# Design review: a nanobody against an McjB C-terminal domain protein

The target was the microcin J25-processing protein McjB C-terminal domain-containing protein from Actinomycetes.

Target sequence: MVLEPREPVPLRRRPAALLAVGAARLLVLLPPRRIRRALTLARRGAAPATAEEALAARRAVVALSARCAGEGCLQRSMATALLCRMRGVWPDWCTGVRTSPFRAHAWVEVAGLPIGESHSPGYYHRLMVVPGGGPGGRPGTGPGRREPRAAVTAPGAAAVTGPA

Starting nanobody, numbered sequentially along its chain: EVQLVESGGGLVQPGGSLTLSCAASGFFDYDTYMAWYRQAPGKKRELVAGINSYGTTHYADSVKGRFTISRDNAKNSVYLQMNSLRAEDTAVYYCAAFVLDLSRKLRPTVYWGQGTLVTVSS

All structures and binding effects described here were computed, and none were measured.

## 1. Tyrosine at 106, glutamate at 108

The first mutant had tyrosine in place of Leu106 and glutamate in place of Pro108, both in the binder's CDR3 loop. The leucine had rested on target Cys73, Leu74, Ala104, His105 and Ala106, and the proline on target Phe102. Taken together, the replacements appeared to strongly disfavor predicted binding. No reliable complex emerged, and the starting design remained the parent. Added bulk and charge may have suited these largely nonpolar surfaces poorly.

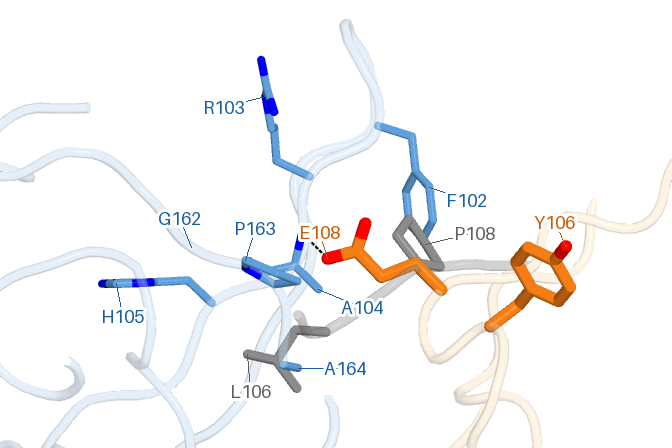
Binder Tyr106 and Glu108 near target Phe102, Ala104 and His105, with old side chains gray, new ones orange and target residues blue. Throughout, dashed lines are the polar contacts of just the one model drawn; only those that persist from model to model count as bonds in the text.

## 2. Tryptophan at 54, asparagine at 100

Tryptophan went in place of Tyr54 in CDR2, which had hydrogen-bonded to target Arg36 and the Val129 backbone. Asparagine replaced Leu100 in CDR3, which had touched target Thr95 and Leu127. With both, the binder was predicted to bind far less avidly, and neither was kept. Its placement was uncertain, though an oversized ring or a lost hydrophobic contact could have been responsible.

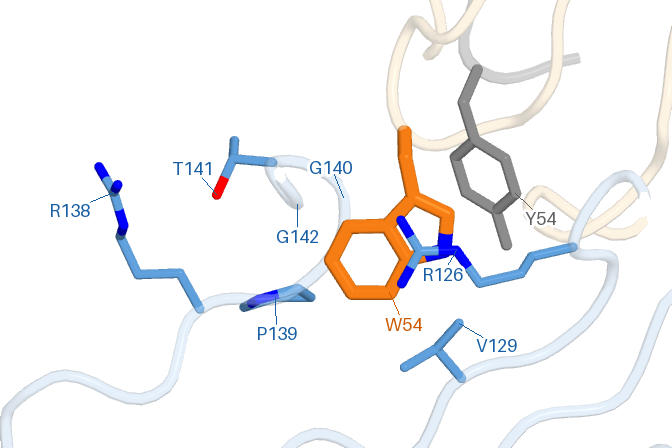
Tryptophan in place of binder Tyr54, near target Arg126 and Val129.

## 3. Phenylalanine at 54

Phenylalanine in place of Tyr54 was evaluated alone, removing the hydroxyl from a residue hydrogen-bonded to target Arg36 and Val129. This mutant was predicted to bind more weakly than the parent and was dropped. The binder shifted and the ring lay against target Val129, which probably did not repay the lost hydrogen bonds.

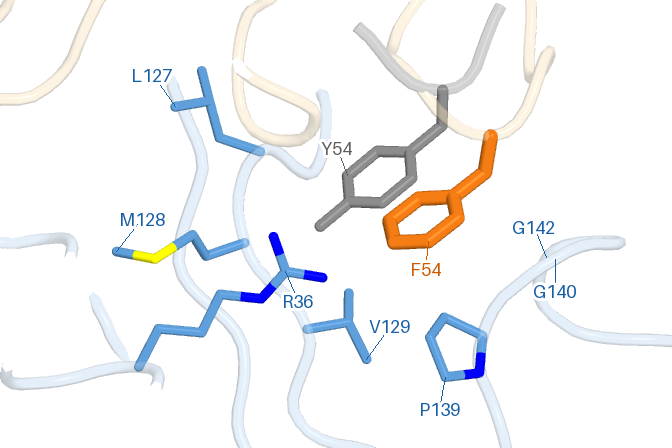
Phenylalanine in place of binder Tyr54, near target Arg36 and Val129.

## 4. Methionine at 31

Methionine went in place of Asp31 in CDR1, which had formed a salt bridge with target Arg36 and touched Leu127 and Met128. Against the target, this made for a far worse predicted binder, so the parent stood. No dependable binding arrangement was found. Methionine carries no charge to pair with arginine, suggesting that the salt bridge was an important anchor.

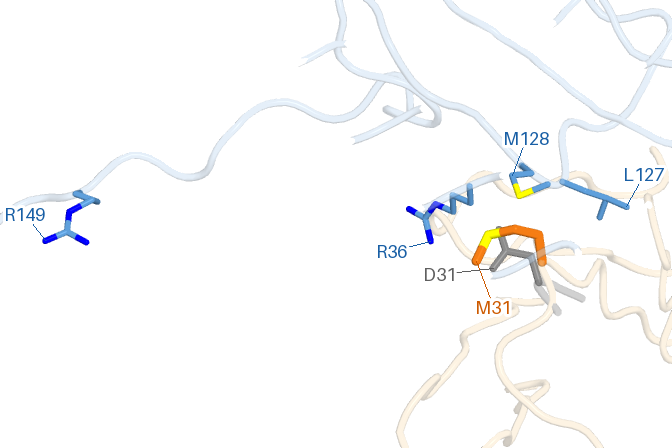
Methionine in place of binder Asp31, near target Arg36, Leu127 and Met128.

## 5. Tryptophan at 30, arginine at 33, proline at 55

This mutant had tryptophan in place of Tyr30, arginine in place of Tyr33 and proline in place of Gly55. Tyr30 had contacted target Pro32, Tyr33 had covered target Val97, Thr99 and His125, and Gly55 had grazed target Arg145. Predicted binding suffered severely, and all three were discarded. Without a trustworthy model of the complex, no single replacement could be blamed.

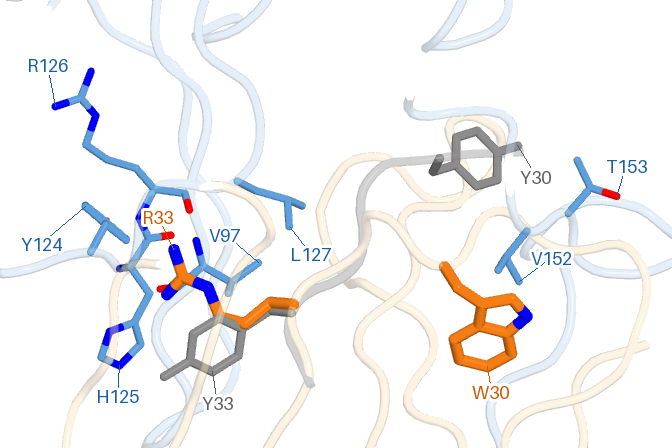
Binder Arg33 and Trp30, overlaid on the parent's pose, near target Val97, His125 and Leu127.

## 6. Threonine at 33, histidine at 106

Threonine went in place of Tyr33 and histidine in place of Leu106, altering the residues beside target His125 and Leu74, respectively. As a pair, they appeared to weigh heavily against predicted binding and were not kept. The binder could not be placed reliably. Threonine may have covered too little surface, or histidine may have been too polar for the leucine's site.

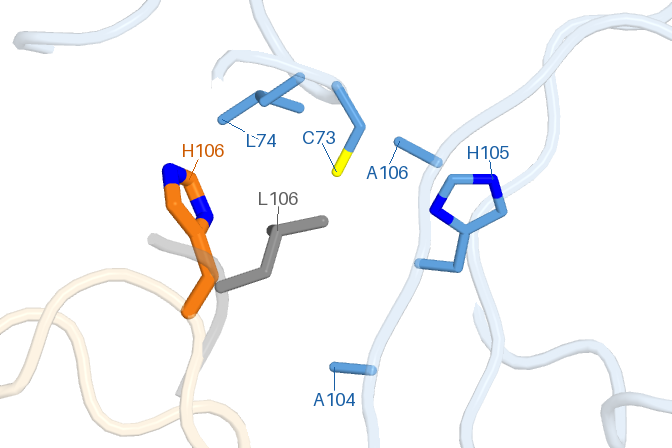
Histidine in place of binder Leu106, overlaid on the parent's pose, near target Cys73, Leu74 and His105.

## 7. Glycine at 104

Glycine went in place of Arg104 in CDR3, whose positive charge had sat close to target Arg25. With this replacement, the binder was predicted to bind far more avidly, and the mutant became the parent. Glycine only brushed target Val28, but the binder resettled, adding contacts from Asp29, Tyr54 and Pro108 to target Arg33, Gly140 and Ala104, respectively. Relief of charge repulsion was the likely cause, perhaps helped by a more flexible loop.

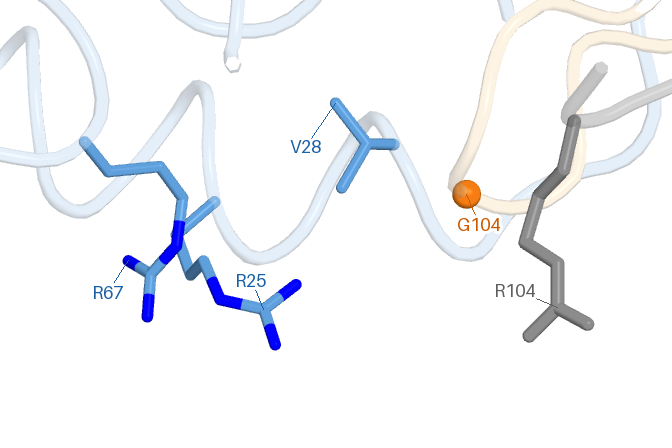
Glycine in place of binder Arg104, near target Arg25 and Val28.

## 8. Asparagine at 54, lysine at 55

Asparagine in place of Tyr54 was evaluated with lysine in place of Gly55. The tyrosine had hydrogen-bonded to the target's Val129 backbone and lain against Val129, Gly140 and Thr141, while the glycine had no consistent partner. Predicted binding was far weaker than the parent's, and both were dropped. In the shifted complex, Asn54 scarcely reached target Arg36 and Lys55 found no lasting contact, so the missing ring may have mattered.

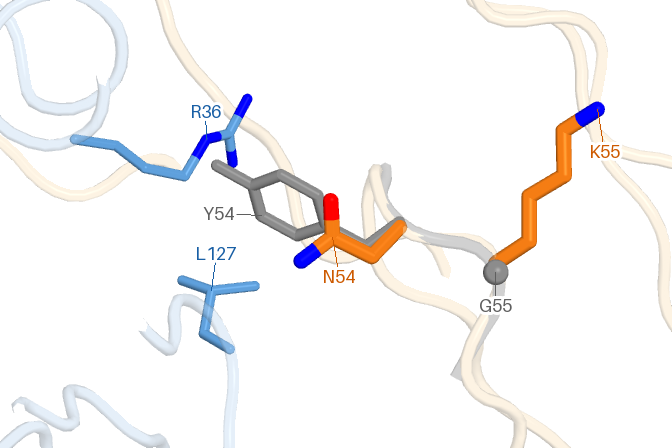
Binder Asn54 and Lys55 near target Arg36 and Leu127, with the parent overlaid on the new pose.

## 9. Tyrosine at 108

Tyrosine went in place of Pro108, which had touched target Phe102 and Ala104. This made for a far worse predicted binder, and proline stayed. The tyrosine kept those contacts, added target Arg103 and hydrogen-bonded to the target backbone at Phe102 and Arg103. However, the binder moved and its Asp29 lost a salt bridge with target Arg33. Fitting the large ring apparently cost more elsewhere than it gained locally.

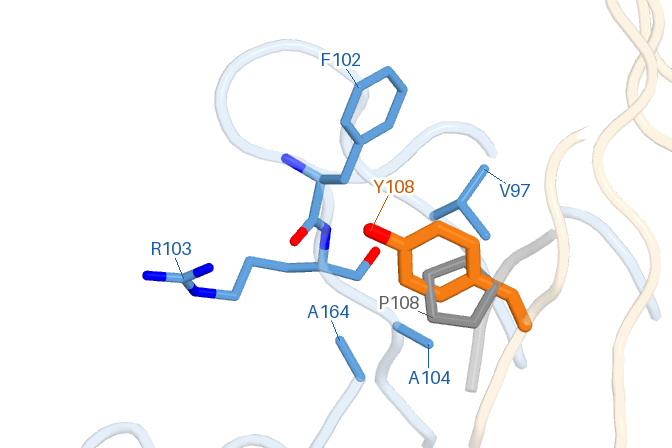
Tyrosine in place of binder Pro108, near target Phe102, Arg103 and Ala104.

## 10. Leucine at 98

Leucine went in place of Phe98 in CDR3, which had rested on target Thr99 and Phe102. Predicted binding was essentially unaffected, and the parent was retained. Leucine met target Val97 and Phe102, while a shift traded contacts elsewhere. The position seemed to accept a sizable hydrophobic side chain, aromatic or not.

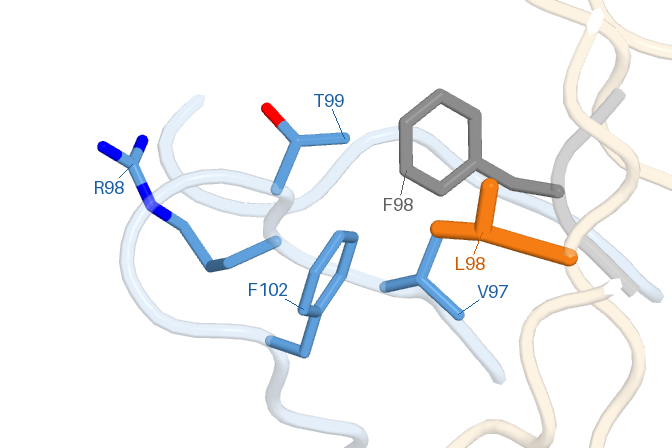
Leucine in place of binder Phe98, near target Val97, Thr99 and Phe102.

## 11. Serine at 32, valine at 106, tyrosine at 110

This mutant had serine in place of Thr32, valine in place of Leu106 and tyrosine in place of Val110. Thr32 had skimmed target Leu127, Leu106 had contacted target Leu74 and Ala104 through Ala106, and Val110 had touched target Phe102. Taken together, the replacements appeared to strongly disfavor predicted binding and were discarded.

Ser32 and Tyr110 kept the same partners, while Val106 gained target Cys73 but lost Ala106. Binder Tyr30 also left target Pro32. The shorter valine may have fitted less well, though its effect was not isolated.

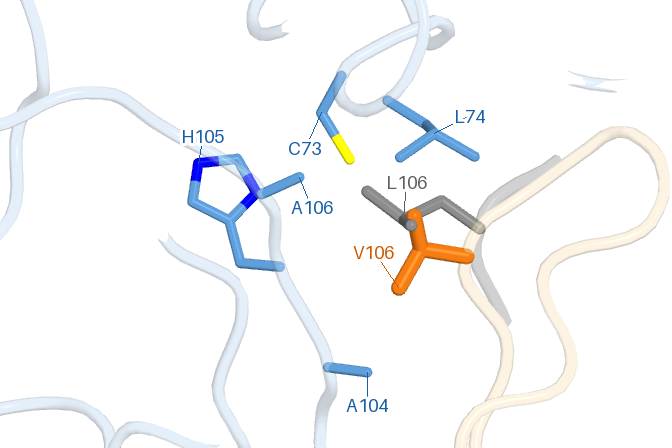
Valine in place of binder Leu106, near target Cys73, Leu74 and Ala106.

## 12. Histidine at 33, alanine at 98

Histidine went in place of Tyr33, which had hydrogen-bonded to target His125, and alanine in place of Phe98, which had covered target Thr99 and Phe102. With these, the binder was expected to bind far less avidly, so the parent stood. No convincing complex was obtained. Alanine may have left a gap that leucine could fill, although histidine could also have contributed.

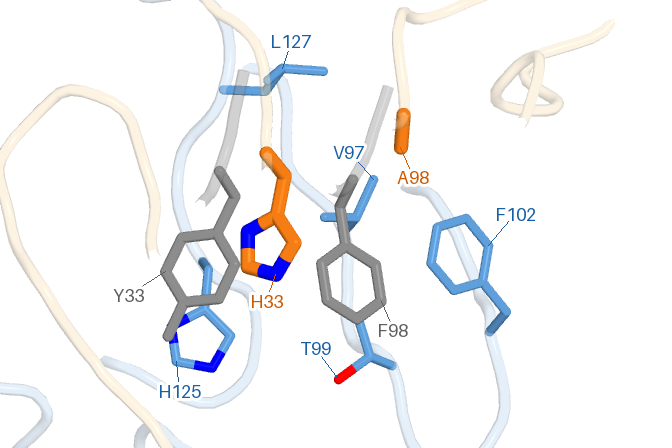
Binder His33 and Ala98 near target Thr99, Phe102 and His125.

## 13. Phenylalanine at 54 and 102

Phenylalanine was evaluated in place of both Tyr54 and the binder's Leu102. The tyrosine had hydrogen-bonded to target Val129, and the leucine had sat against target Pro32, Ile35 and Met128. This mutant was predicted to bind more strongly than the parent and succeeded it.

Phe54 still touched target Val129, while binder Phe102 kept the leucine's partners and also reached target Leu74 and Trp93. Fuller occupation of that hydrophobic pocket was a plausible reason, since Phe54 alone had been unfavorable in an earlier parent, but the replacement at 102 was never tested separately.

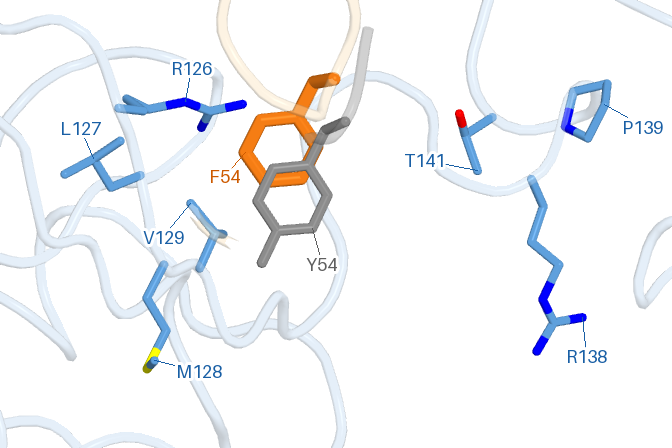
Phenylalanine in place of binder Tyr54, near target Leu127, Met128 and Val129.

## 14. Glycine at 105, leucine at 108

Glycine went in place of Lys105, which had grazed target Leu74, and leucine in place of Pro108, which had contacted target Phe102 and Ala104. Against the target, the pair made for a roughly unchanged predicted binder and was not adopted. Gly105 had no stable partner, and Leu108 lay on target Val97, Phe102 and Arg103. Framework residues Tyr37 and Leu47 engaged target Thr99, but losses elsewhere, including Tyr33's hydrogen bond to target His125, may have offset this.

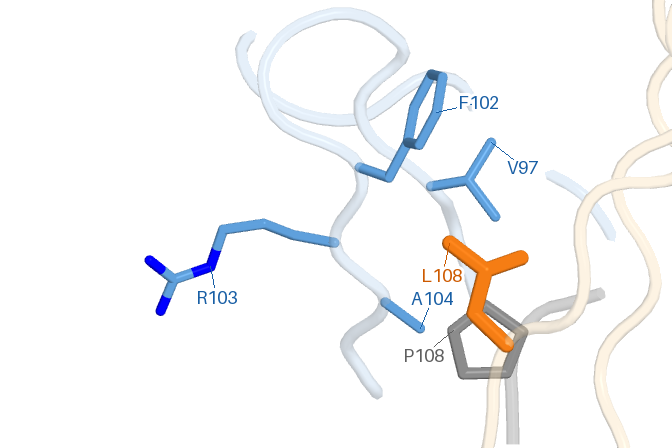
Leucine in place of binder Pro108, near target Val97, Phe102 and Arg103.

## 15. Asparagine at 98, leucine at 105, tyrosine at 108

This mutant had asparagine in place of Phe98, leucine in place of Lys105 and tyrosine in place of Pro108. Phe98 and Pro108 had both contacted target Phe102, while Lys105 had brushed target Leu74. Predicted binding suffered greatly, and none was kept. The binding geometry was unresolved, but Tyr108 had already been unfavorable alone, and asparagine probably removed useful hydrophobic surface.

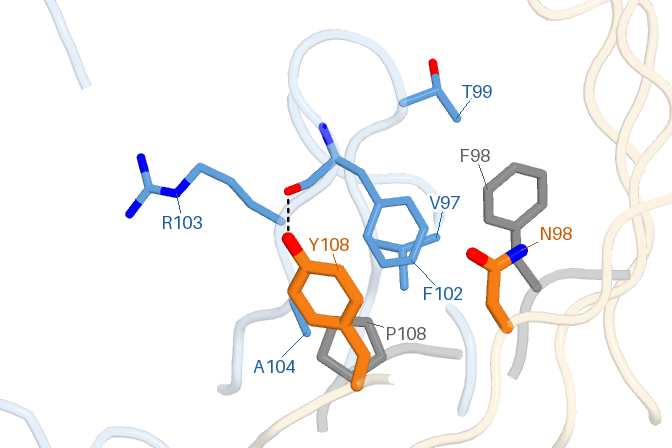
Binder Asn98 and Tyr108 near target Val97, Thr99 and Phe102.

## 16. Leucine at 33, tyrosine at 102, isoleucine at 103

The binder received leucine in place of Tyr33, tyrosine in place of Phe102 and isoleucine in place of Ser103. The old residues had, respectively, contacted target Thr99 and His125, filled the pocket around target Ile35, and skimmed target Val28. Together, the replacements appeared to disfavor predicted binding and were dropped.

Leu33 touched only target His125, Ile103 met target Leu29 and Leu30, and Tyr102 held no steady contact. The nonpolar pocket may have been unable to accommodate a hydroxyl.

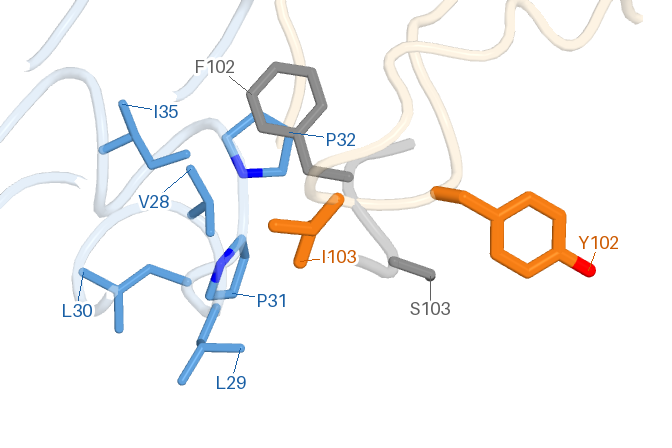
Binder Tyr102 and Ile103 near target Leu29, Leu30, Pro32 and Ile35, with the parent overlaid on the new pose.

## 17. Valine at 106, asparagine at 108

Valine went in place of Leu106, which had contacted target Leu74 and Ala104 through Ala106, and asparagine in place of Pro108, which had touched target Phe102 and Ala104. With both, the binder was predicted to bind far less avidly, and the parent stood. Asn108 hydrogen-bonded to the target's Arg98 backbone, while Val106 again gained target Cys73 and lost Ala106. Valine's shorter reach or the cost of burying an amide could have outweighed the new bond.

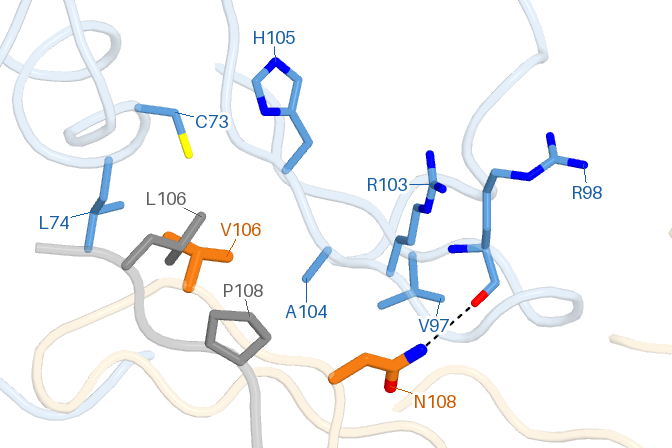
Binder Val106 and Asn108 near target Cys73, Leu74, Arg98 and Arg103.

## 18. Glutamate at 31, leucine at 33 and 108

Glutamate in place of Asp31 was evaluated with leucine in place of both Tyr33 and Pro108. Asp31 had paired with target Arg36, Tyr33 had contacted target Thr99 and His125, and Pro108 had touched target Phe102 and Ala104. This mutant was predicted to bind more strongly than the parent, and all three were kept.

Glu31 preserved the salt bridge and also lay along target Arg36. Leu33 kept the tyrosine's partners without its hydrogen bond, and Leu108 covered target Val97, Phe102 and Arg103. Binder Tyr37 and Leu47 engaged target Thr99 as in mutant 14, suggesting that Leu108 drew the framework closer. That mutant had been neutral, however, so the gain could be credited only to the combination.

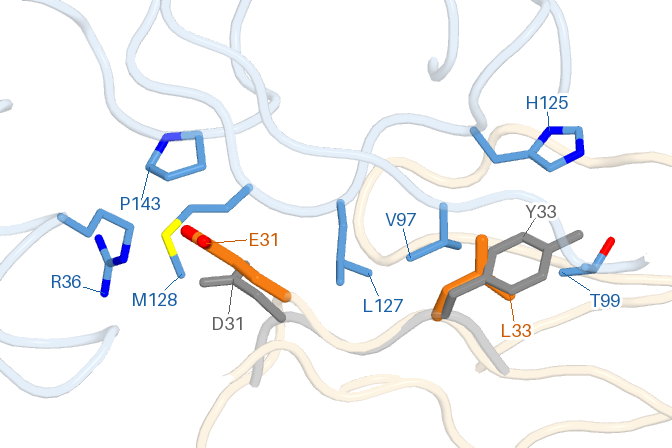
Binder Glu31 and Leu33 near target Arg36, Thr99, His125 and Met128, with the parent overlaid on the new pose.

## The best design and what the target favors

Mutant 18 was the best design, with a confidently modelled interface and far better predicted binding than the start. It carried the replacements Glu31, Leu33, Phe54, Phe102, Gly104 and Leu108.

Final sequence: EVQLVESGGGLVQPGGSLTLSCAASGFFDYETLMAWYRQAPGKKRELVAGINSFGTTHYADSVKGRFTISRDNAKNSVYLQMNSLRAEDTAVYYCAAFVLDFSGKLRLTVYWGQGTLVTVSS

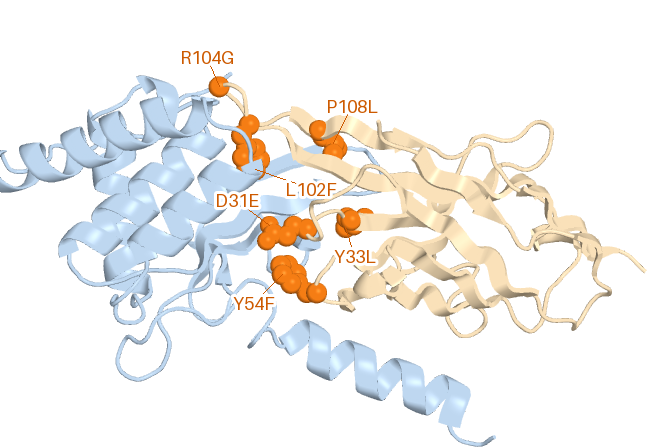
The final complex, with the target pale blue, the binder pale orange and side chains that differ from the start as orange spheres.

The predictions favored a largely hydrophobic CDR3. Binder position 102 did best with phenylalanine against target Pro32, Ile35, Leu74 and Met128, and every mutant that replaced Leu100 or Leu106 fared far worse, though always alongside other changes. Target Phe102 was best surrounded by phenylalanine or leucine at binder position 98, leucine or proline at 108 and valine at 110, supported by framework Tyr37 and Trp112.

Outside CDR3, the predictions favored an acidic residue at 31 to pair with target Arg36, leucine or tyrosine at 33 against target His125, and phenylalanine or tyrosine at 54 beside target Val129. Binder Asn52 and His58, never varied, supplied modelled hydrogen bonds.

The clearest things to avoid were arginine at 104 near target Arg25, where glycine was much preferred, loss of the acid at 31, and tyrosine at 108. Combined replacements also argued, less directly, against small or polar side chains at 98, 100 and 106 and a hydroxyl at 102. New hydrogen bonds were no guarantee of better predicted binding when the rest of the interface shifted around them.